The target is spermine/spermidine N-acetyltransferase from Bacteroidota, possibly one domain of it: MIRIEEARFDQVPAMRQVAIASYTDTFADSNTPENLQAFFESTYNQPQLEREFYEAGSKLFLALDESDVVGFVRLRLSNEVASYLGNNTIELQRLYVLTSAQGKSIGKRLMEKALDYAITQQVEWIWLGVWEKNYKAQQFYARYGFERFSEHTFWMGDDPQVDWLLRKKL
The starting template is a 65-residue minibinder: MTRAERIHKIIKEAKEKYGEENYEKIEDELLKKLFEKSGEILFTDLNDNYAILEYLANKLEERLQ

This is the structural model for those sequences.
Amino acid sequence: MIRIEEARFDQVPAMRQVAIASYTDTFADSNTPENLQAFFESTYNQPQLEREFYEAGSKLFLALDESDVVGFVRLRLSNEVASYLGNNTIELQRLYVLTSAQGKSIGKRLMEKALDYAITQQVEWIWLGVWEKNYKAQQFYARYGFERFSEHTFWMGDDPQVDWLLRKKL
Amino acid sequence: MTRAERIHKIIKEAKEKYGEENYEKIEDELLKKLFEKSGEILFTDLNDNYAILEYLANKLEERLQ
Repeated sequence: MIRIEEARFDQVPAMRQVAIASYTDTFADSNTPENLQAFFESTYNQPQLEREFYEAGSKLFLALDESDVVGFVRLRLSNEVASYLGNNTIELQRLYVLTSAQGKSIGKRLMEKALDYAITQQVEWIWLGVWEKNYKAQQFYARYGFERFSEHTFWMGDDPQVDWLLRKKL
Repeated sequence: MTRAERIHKIIKEAKEKYGEENYEKIEDELLKKLFEKSGEILFTDLNDNYAILEYLANKLEERLQ
């Protein structure tokens, strides 16, 4: 039985393990354990995730299968797209589901919870960034009414890469 | 050399070796394989983008051997 609940602070380590397991399942055959560990310590270290939990305007929801955390979604209030959408927006920052928990509509349940939460915040737009070549994620978001409205550049050294910015009116 | 510089160097070498059109075909095939196994990981964070690009660099490095 899958439940979607607001996270408690003492569940941040379990949420971190979902992120680690999801990355490991995806990337282990193309990267070394040492590189993956370095990535987790630089990107998903516990002190950073604890700071993010208490960040003003932040919200974290968990998917639970009985007592096990099997997915999560994080939203945050953000003014990064104010030049496009104004200041009345919320960002869908992360949505992760364990590979072993696939096929249970957990991603759908988490997205629906995120949209319901955004409505309670009385924001005009929910938005997200997605790499231009991540068409799988783009297709998922399109099913929930997200549309491309702009783009950001992110840099791989001197190599410019393109994130699409997607929005949904609430 | 930084992680980003390594990734850029390998991708640049692959583009030079294969040409832009063939490189894009190889890239699409590699990404298709990655996304088939990633399940419901939706990769919306900037750090996710870097992980995907590192996957590409590592796979391209194997081909360039």
Every structure and every effect described here comes from computation, and no binding has been measured.

Q: Trial 1 makes I7Q + L31F. Position 7 is in the binder's first helix and position 31 in its second. What happens when one greasy side chain turns polar and another turns aromatic?

A: Predicted affinity falls, so the template stays as it is. Q7 still rests against the target's M156, and F31 keeps L31's contact with W131 while adding K133. Elsewhere, the binder's E54 loses its hydrogen bond to N31. The two mutations can't be separated, but a polar amide is probably a poorer partner for M156 than isoleucine.

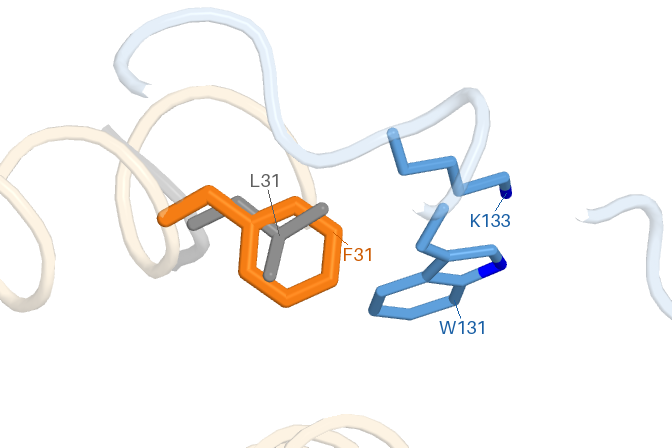
Close-up of L31F, with the old side chain gray, the new one orange and the target's W131 and K133 blue. Only one of the repeated predictions is pictured each time, with dashes for its possible hydrogen bonds; the text follows the consensus of the predictions, so the two can differ.

Q: Trial 2 pairs I7Q with N49Q, which lengthens a side chain in the third helix by one carbon. How does the pair fare?

A: Binding is predicted to diminish greatly, and neither mutation is kept. Q49 holds on to everything N49 had: the target's W131 and F154, and a hydrogen bond to D163. The visible losses surround M156, where Q7 makes only slight contact and the binder's A4 and Y50 let go. Those losses fit the fall, though they don't show which mutation causes it.

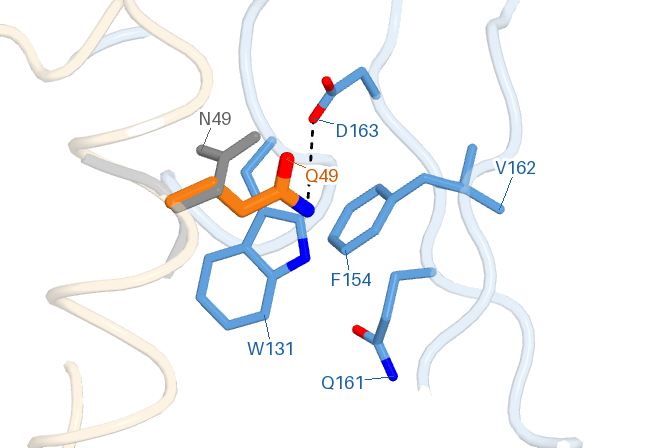
Close-up of N49Q beside the target's W131, F154 and D163.

Q: Trial 3 makes H8F + E54L, putting a greasy side chain in the first helix and another in the third. Does the extra hydrophobic surface pay?

A: No, the pair is expected to hurt. F8 touches the target's D158 and D159, where H8 touched D159 alone. L54 gives up E54's hydrogen bond to N31 and gets little in return. A likely reason is polarity, since greasy side chains suit neither acidic D158 and D159 nor polar N31.

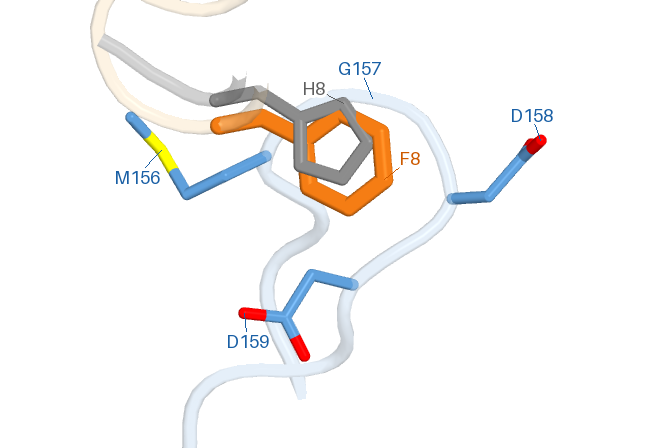
Close-up of H8F near the target's M156, G157, D158 and D159.

Q: Trial 4 makes H8G + E40D. The first removes a side chain from helix 1, and the second shortens an acid in the loop before helix 3. What do these trims do?

A: Predicted affinity rises, and both mutations join the template. On paper D40 loses ground, because E40's contacts with the target's V97, Q102 and G107 mostly fade. Helix 1 gains instead: A4 forms a backbone-to-backbone hydrogen bond with G157, and K15 forms a salt bridge with D159. The smaller residue 8 may make room for these, but the pair was tested only together.

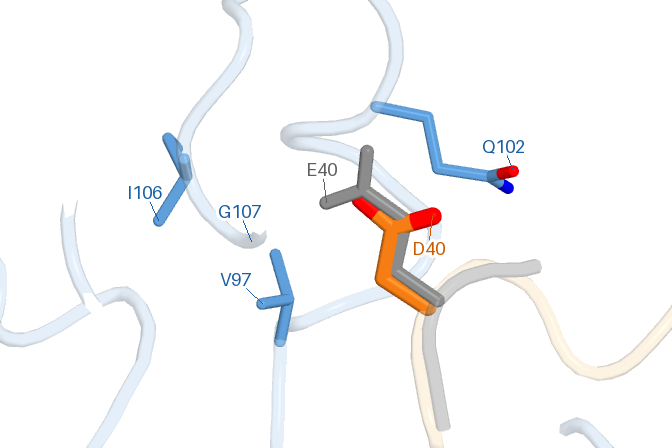
Close-up of E40D with the target's V97, Q102, I106 and G107.

Q: Trial 5 tries I11R + L42Y on the updated template, adding a positive charge to helix 1 and an aromatic ring to the loop. Is either worth having?

A: Binding is predicted to stay about level, so the template is unchanged. R11 forms a salt bridge with the target's D159, but K15 loses its own to the same residue. Y42 still lies against L95, F140 and Y141, and its backbone now bonds to L95 and Y141. Swapping one positive partner of D159 for another may explain why little changes.

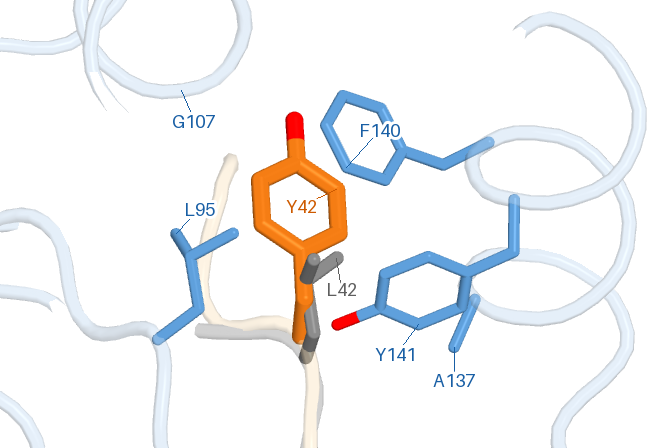
Close-up of L42Y among the target's L95, G107, A137, F140 and Y141.

Q: Trial 6 combines F35L, near the end of helix 2, with E54A and L56Y in helix 3. What follows?

A: Predicted affinity falls steeply, and the trio is dropped. L35 loses F35's firm contact with the target's N134 and K136, along with its backbone hydrogen bond to K136. A54 can't make the hydrogen bond to N31, and Y56 no longer reaches W131. With three contacts weakened at once, the blame can't be divided.

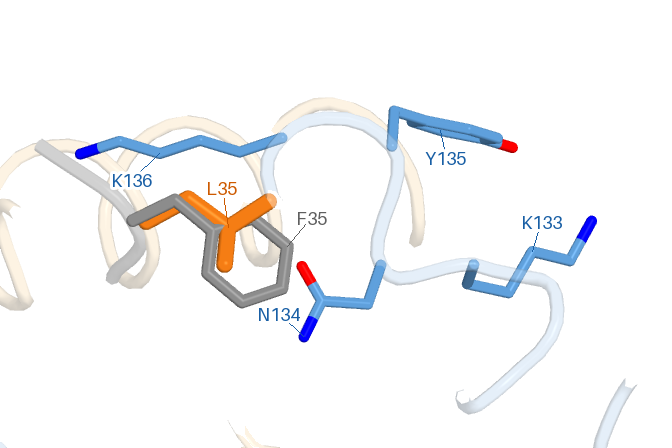
Close-up of F35L by the target's K133, N134, Y135 and K136.

Q: Trial 7 shaves two side chains in helix 3 with I52V + L56V. Does such a small loss of bulk matter?

A: It is expected to hurt, and the template keeps I52 and L56. V52 still touches the target's W131, but V56 doesn't. Valine is smaller than leucine, so it probably falls short of the tryptophan.

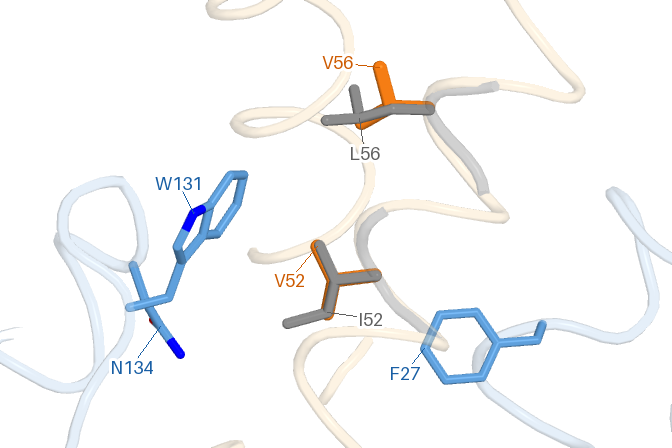
Close-up of I52V and L56V near the target's F27, W131 and N134.

Q: Trial 8 makes I41N + L46K + N49K. Three positions, one in the loop and two in helix 3, become more polar or charged. Can the interface take it?

A: The trio is predicted to boost binding, and all three mutations are carried forward. N41's side chain hydrogen-bonds to the target's S22 and to the backbone of V97. K49 stays near W131 and F154 and forms a salt bridge with D163. K46 gives up L46's contact with F154. The new charge pairing at D163 is a plausible source of the gain, though no mutation was tested alone.

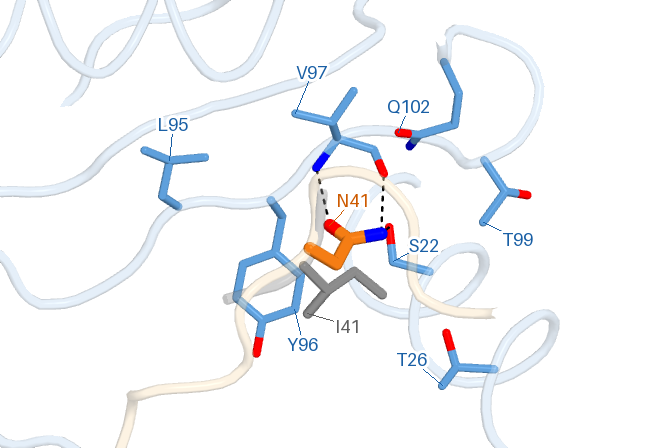
Close-up of I41N with the target's S22, Y96, V97 and neighboring residues.

Q: Trial 9 returns to L42Y, now beside F35D, which swaps an aromatic ring for an acid. Where does this leave the design?

A: Predicted affinity barely moves, and the template stands. D35 keeps the backbone hydrogen bond to the target's K136 and still touches that lysine, though not N134. Y42 keeps its backbone bond to N134 and its contacts with K136, A137 and F140. An acid beside a lysine is a reasonable charge match, which may offset the lost ring.

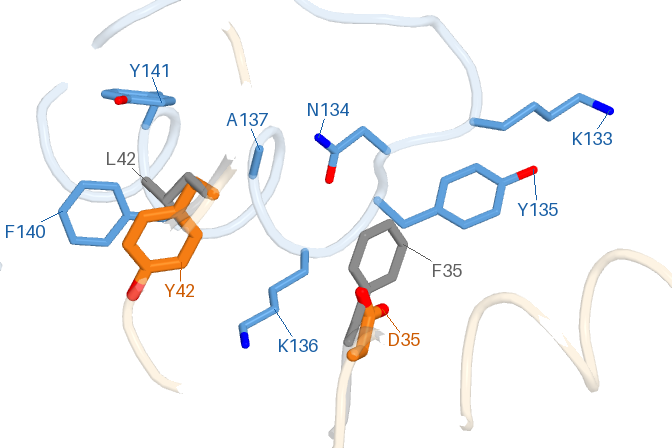
Close-up of L42Y and F35D around the target's K133 to A137, F140 and Y141.

Q: Trial 10 makes E27A + N41I + D45N, removing an acid from helix 2, restoring isoleucine at loop position 41 and neutralizing an acid at the loop's end. What is the result?

A: Predicted affinity falls, and the template keeps E27, N41 and D45. A27 loses the salt bridge to the target's K133, though the binder's D28 picks one up. I41 loses the hydrogen bonds to S22 and V97, and N45 loses the salt bridge to R94. Lost charge pairing probably contributes, but the three effects are tangled.

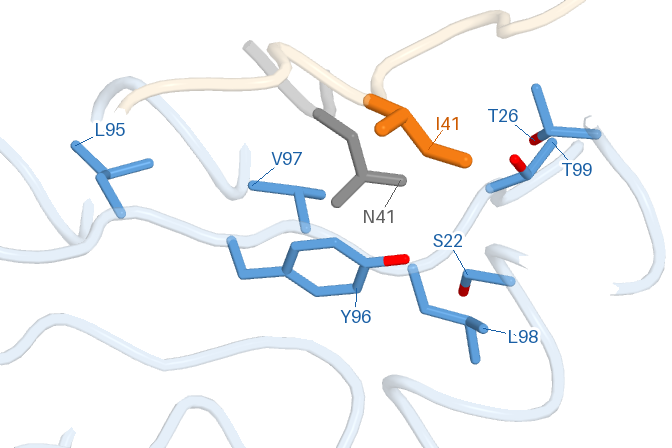
Close-up of N41I near the target's S22, Y96, V97 and T99.

Q: Trial 11 makes helix 1 more polar with A4S + E5K + I7K. Does its end tolerate that?

A: The change is expected to hurt, so all three are left out. S4 drops A4's contact with the target's M156, and its side chain now bonds to G157's backbone in place of the backbone-to-backbone bond. K5 stays on the fringe, as E5 did. K7 still touches M156, but a charged side chain is likely a poor match for that greasy one.

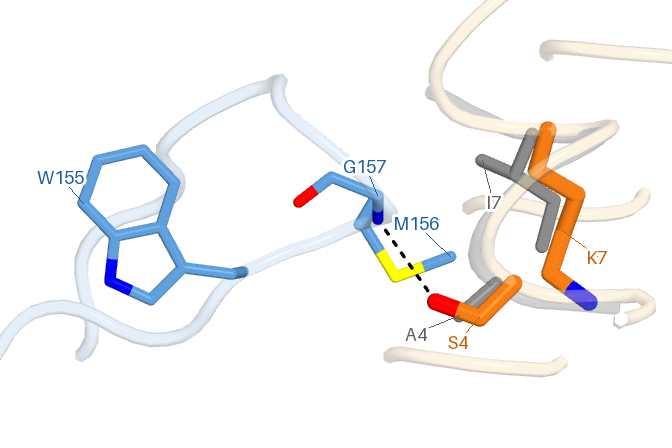
Close-up of A4S and I7K beside the target's W155, M156 and G157.

Q: Trial 12 tests L42Y once more, this time with A51M, a larger side chain in helix 3. Does filling more space help?

A: Binding is predicted to hold steady, and the template doesn't change. M51 keeps the target's Y23 and F27 and adds F39, while Y42 loses only Y141. Elsewhere, N41 lets go of V97 and A4 loses its backbone bond to G157. These losses may cancel what the bulkier M51 gains.

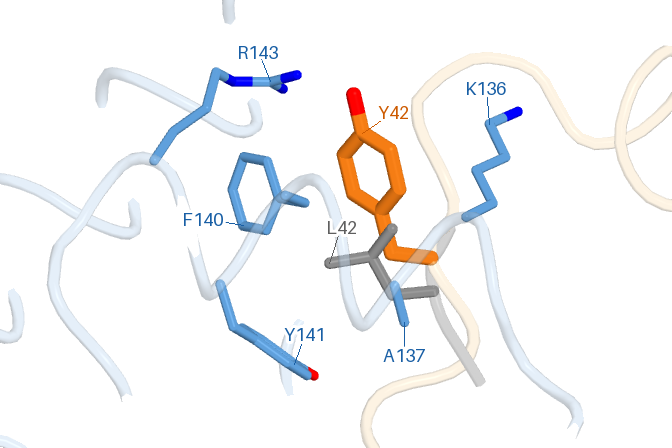
Close-up of L42Y next to the target's K136, A137, F140 and Y141.

Q: Trial 13 pairs L42Y with N47P, which places a proline near the start of helix 3. What does the new partner bring?

A: Predicted affinity rises, and both mutations enter the template. P47 touches the target's F39 and T43, just as N47 did. Y42 reaches L95, K136, A137 and F140 and keeps its backbone bond to N134. L42Y made no clear difference in three other pairings, so N47P may supply much of the gain, but the contacts don't show how.

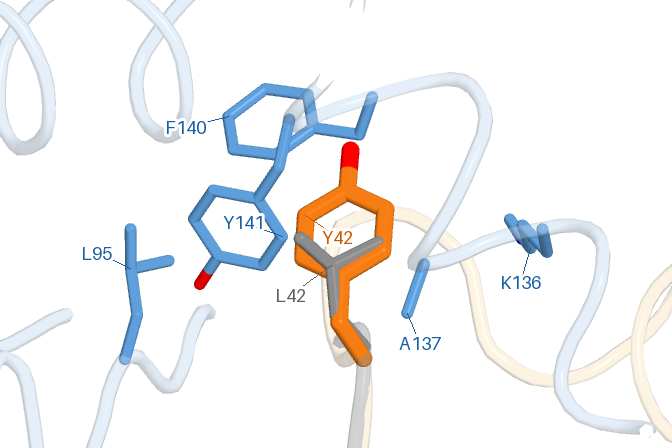
Close-up of L42Y with the target's L95, K136, A137, F140 and Y141.

Q: Trial 14 makes two modest swaps, E5D in helix 1 and Y50H in helix 3. Do they register?

A: Hardly: predicted affinity is about the same, and the template stays put. D5 remains at the edge near the target's G157, and H50 still touches M156 as Y50 did. With the contacts unchanged, a flat result is no surprise.

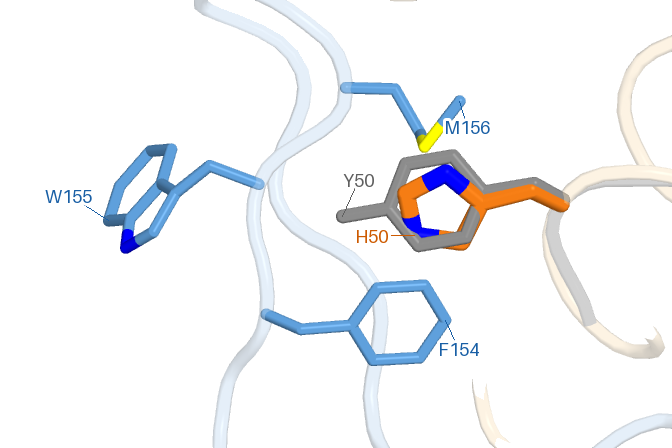
Close-up of Y50H near the target's F154, W155 and M156.

Q: Trial 15 makes E5K + D48N, turning one acid into a base and neutralizing another near the start of helix 3. What do the lost negative charges cost?

A: The pair is predicted to diminish binding, and neither is kept. K5 sits at the fringe as before. N48 keeps its hydrogen bonds to the target's Y44 and Y96 but loses D48's contacts and hydrogen bonds with Y23. That loss is the likelier cause, though E5K can't be cleared.

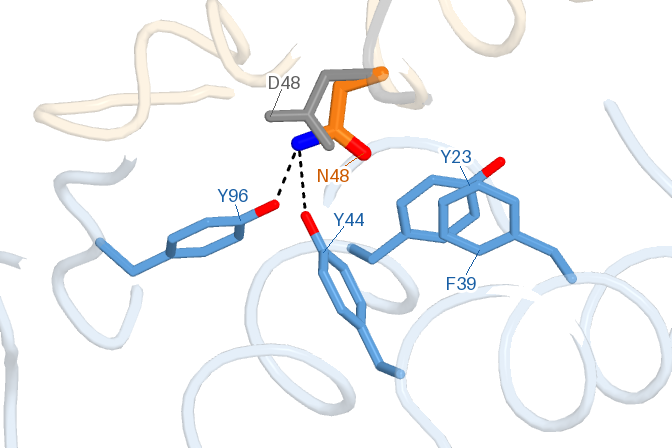
Close-up of D48N among the target's Y23, F39, Y44 and Y96.

Q: Trial 16 makes G8E + D40M + K49N, changing three positions that earlier trials had already altered. How does the design respond?

A: Predicted affinity drops sharply, and the template keeps G8, D40 and K49. E8 lands beside the target's D158, another negative charge. M40 loses D40's hydrogen bond to the backbone of G107, and N49 replaces the salt bridge to D163 with a hydrogen bond. Helix 1 also loses A4's bond to G157 and K15's salt bridge to D159. Unfavorable charge changes probably matter, in shares that can't be told apart.

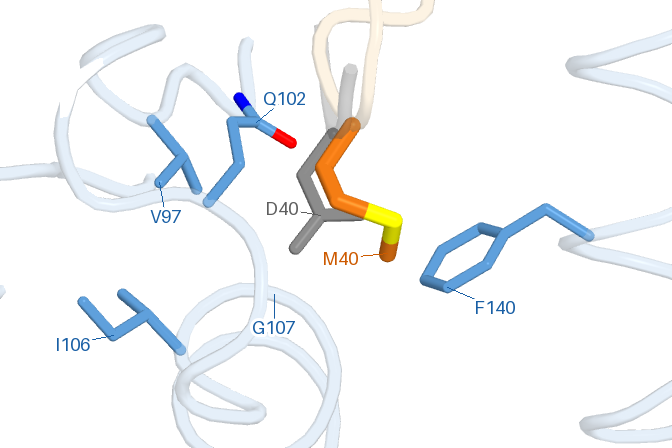
Close-up of D40M with the target's V97, Q102, I106, G107 and F140.

Q: Trial 17 makes K15L in helix 1 and I52Y + Y55L in helix 3. Do the reshuffled side chains serve as well?

A: They don't: predicted affinity falls by a large margin, and all three are rejected. L15 can't form K15's salt bridge with the target's D159. Y52 still touches F27 and W131, and L55 still touches F27 and S30, so the contacts show no direct cost at either position. The lost charge pair is the clearest suspect, but perhaps not the only one.

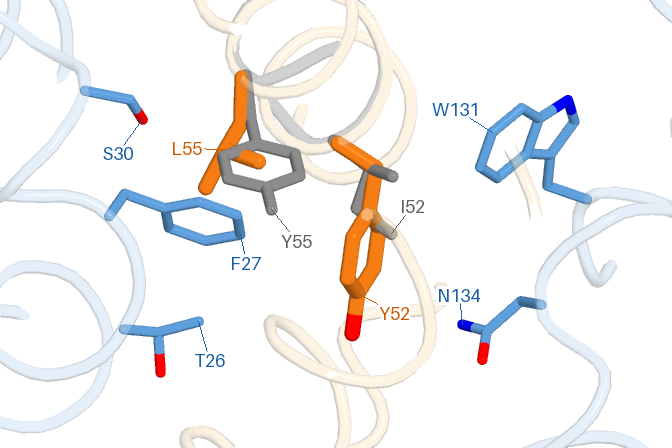
Close-up of I52Y and Y55L by the target's T26, F27, S30, W131 and N134.

Q: Trial 18 makes L31F + Y42M, an aromatic ring in helix 2 and a flexible greasy chain in the loop. Is this trade sound?

A: It is expected to hurt, and the template keeps L31 and Y42. F31 again touches the target's W131 and K133. M42 keeps its backbone bond to N134 but loses L95 and K136 while gaining Y141. The contacts are traded more than lost, so they explain the fall only in part.

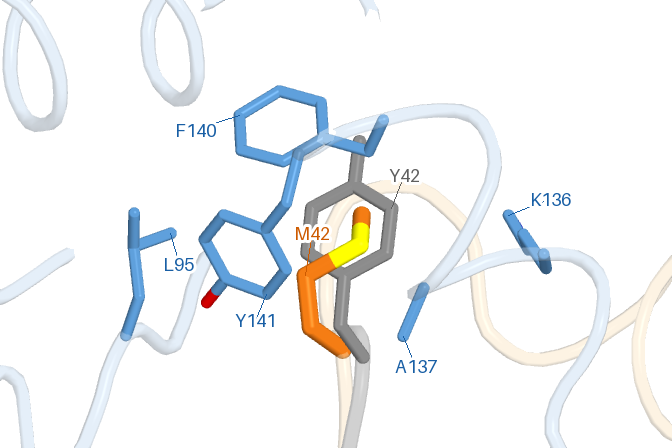
Close-up of Y42M near the target's L95, K136, A137, F140 and Y141.

The best design is therefore the template from trial 13, with H8G, E40D, I41N, L42Y, L46K, N47P and N49K, and its predicted affinity is far above the start's: MTRAERIGKIIKEAKEKYGEENYEKIEDELLKKLFEKSGDNYFTDKPDKYAILEYLANKLEERLQ

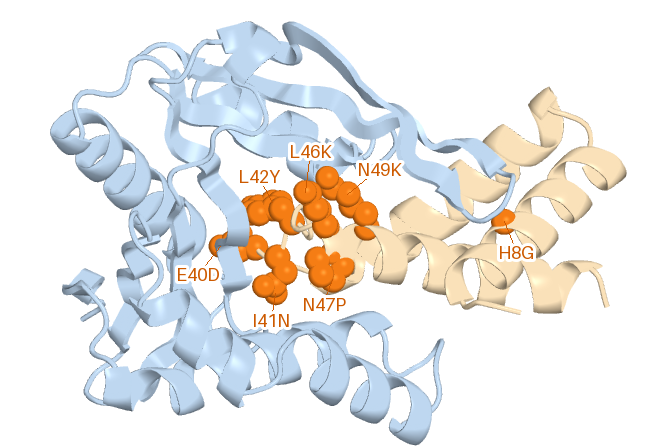
The whole final complex, with the target pale blue, the binder pale orange and the side chains that differ from the start shown as orange spheres.

What does this target want from a binder? Around its M156, the predictions favor a greasy residue at binder position 7, since every set containing I7Q or I7K does worse. Beside its acids D158 and D159, they favor glycine at position 8 and lysine at 15, and they disfavor an added acid or a bulky ring at 8. Near D163 they favor lysine at 49.

The target's W131 appears to want leucine at positions 31 and 56. Phenylalanine at 31 appears in two losing pairs, and valine or tyrosine at 56 loses the contact. In the loop, the predictions favor aspartate at 40 and asparagine at 41. Position 42 accepts leucine or tyrosine about equally, while methionine appears only in a losing pair. Acids at 27, 45 and 48 suit K133, R94 and Y23 respectively, and the sets that remove them all fare worse. Proline at 47 looks promising.

Nearly all of these mutations were tested in company, so each preference is a lead to test alone. The safest reading is to match charge with opposite charge, keep greasy side chains on M156 and W131, and avoid placing acids or bulk beside D158 and D159.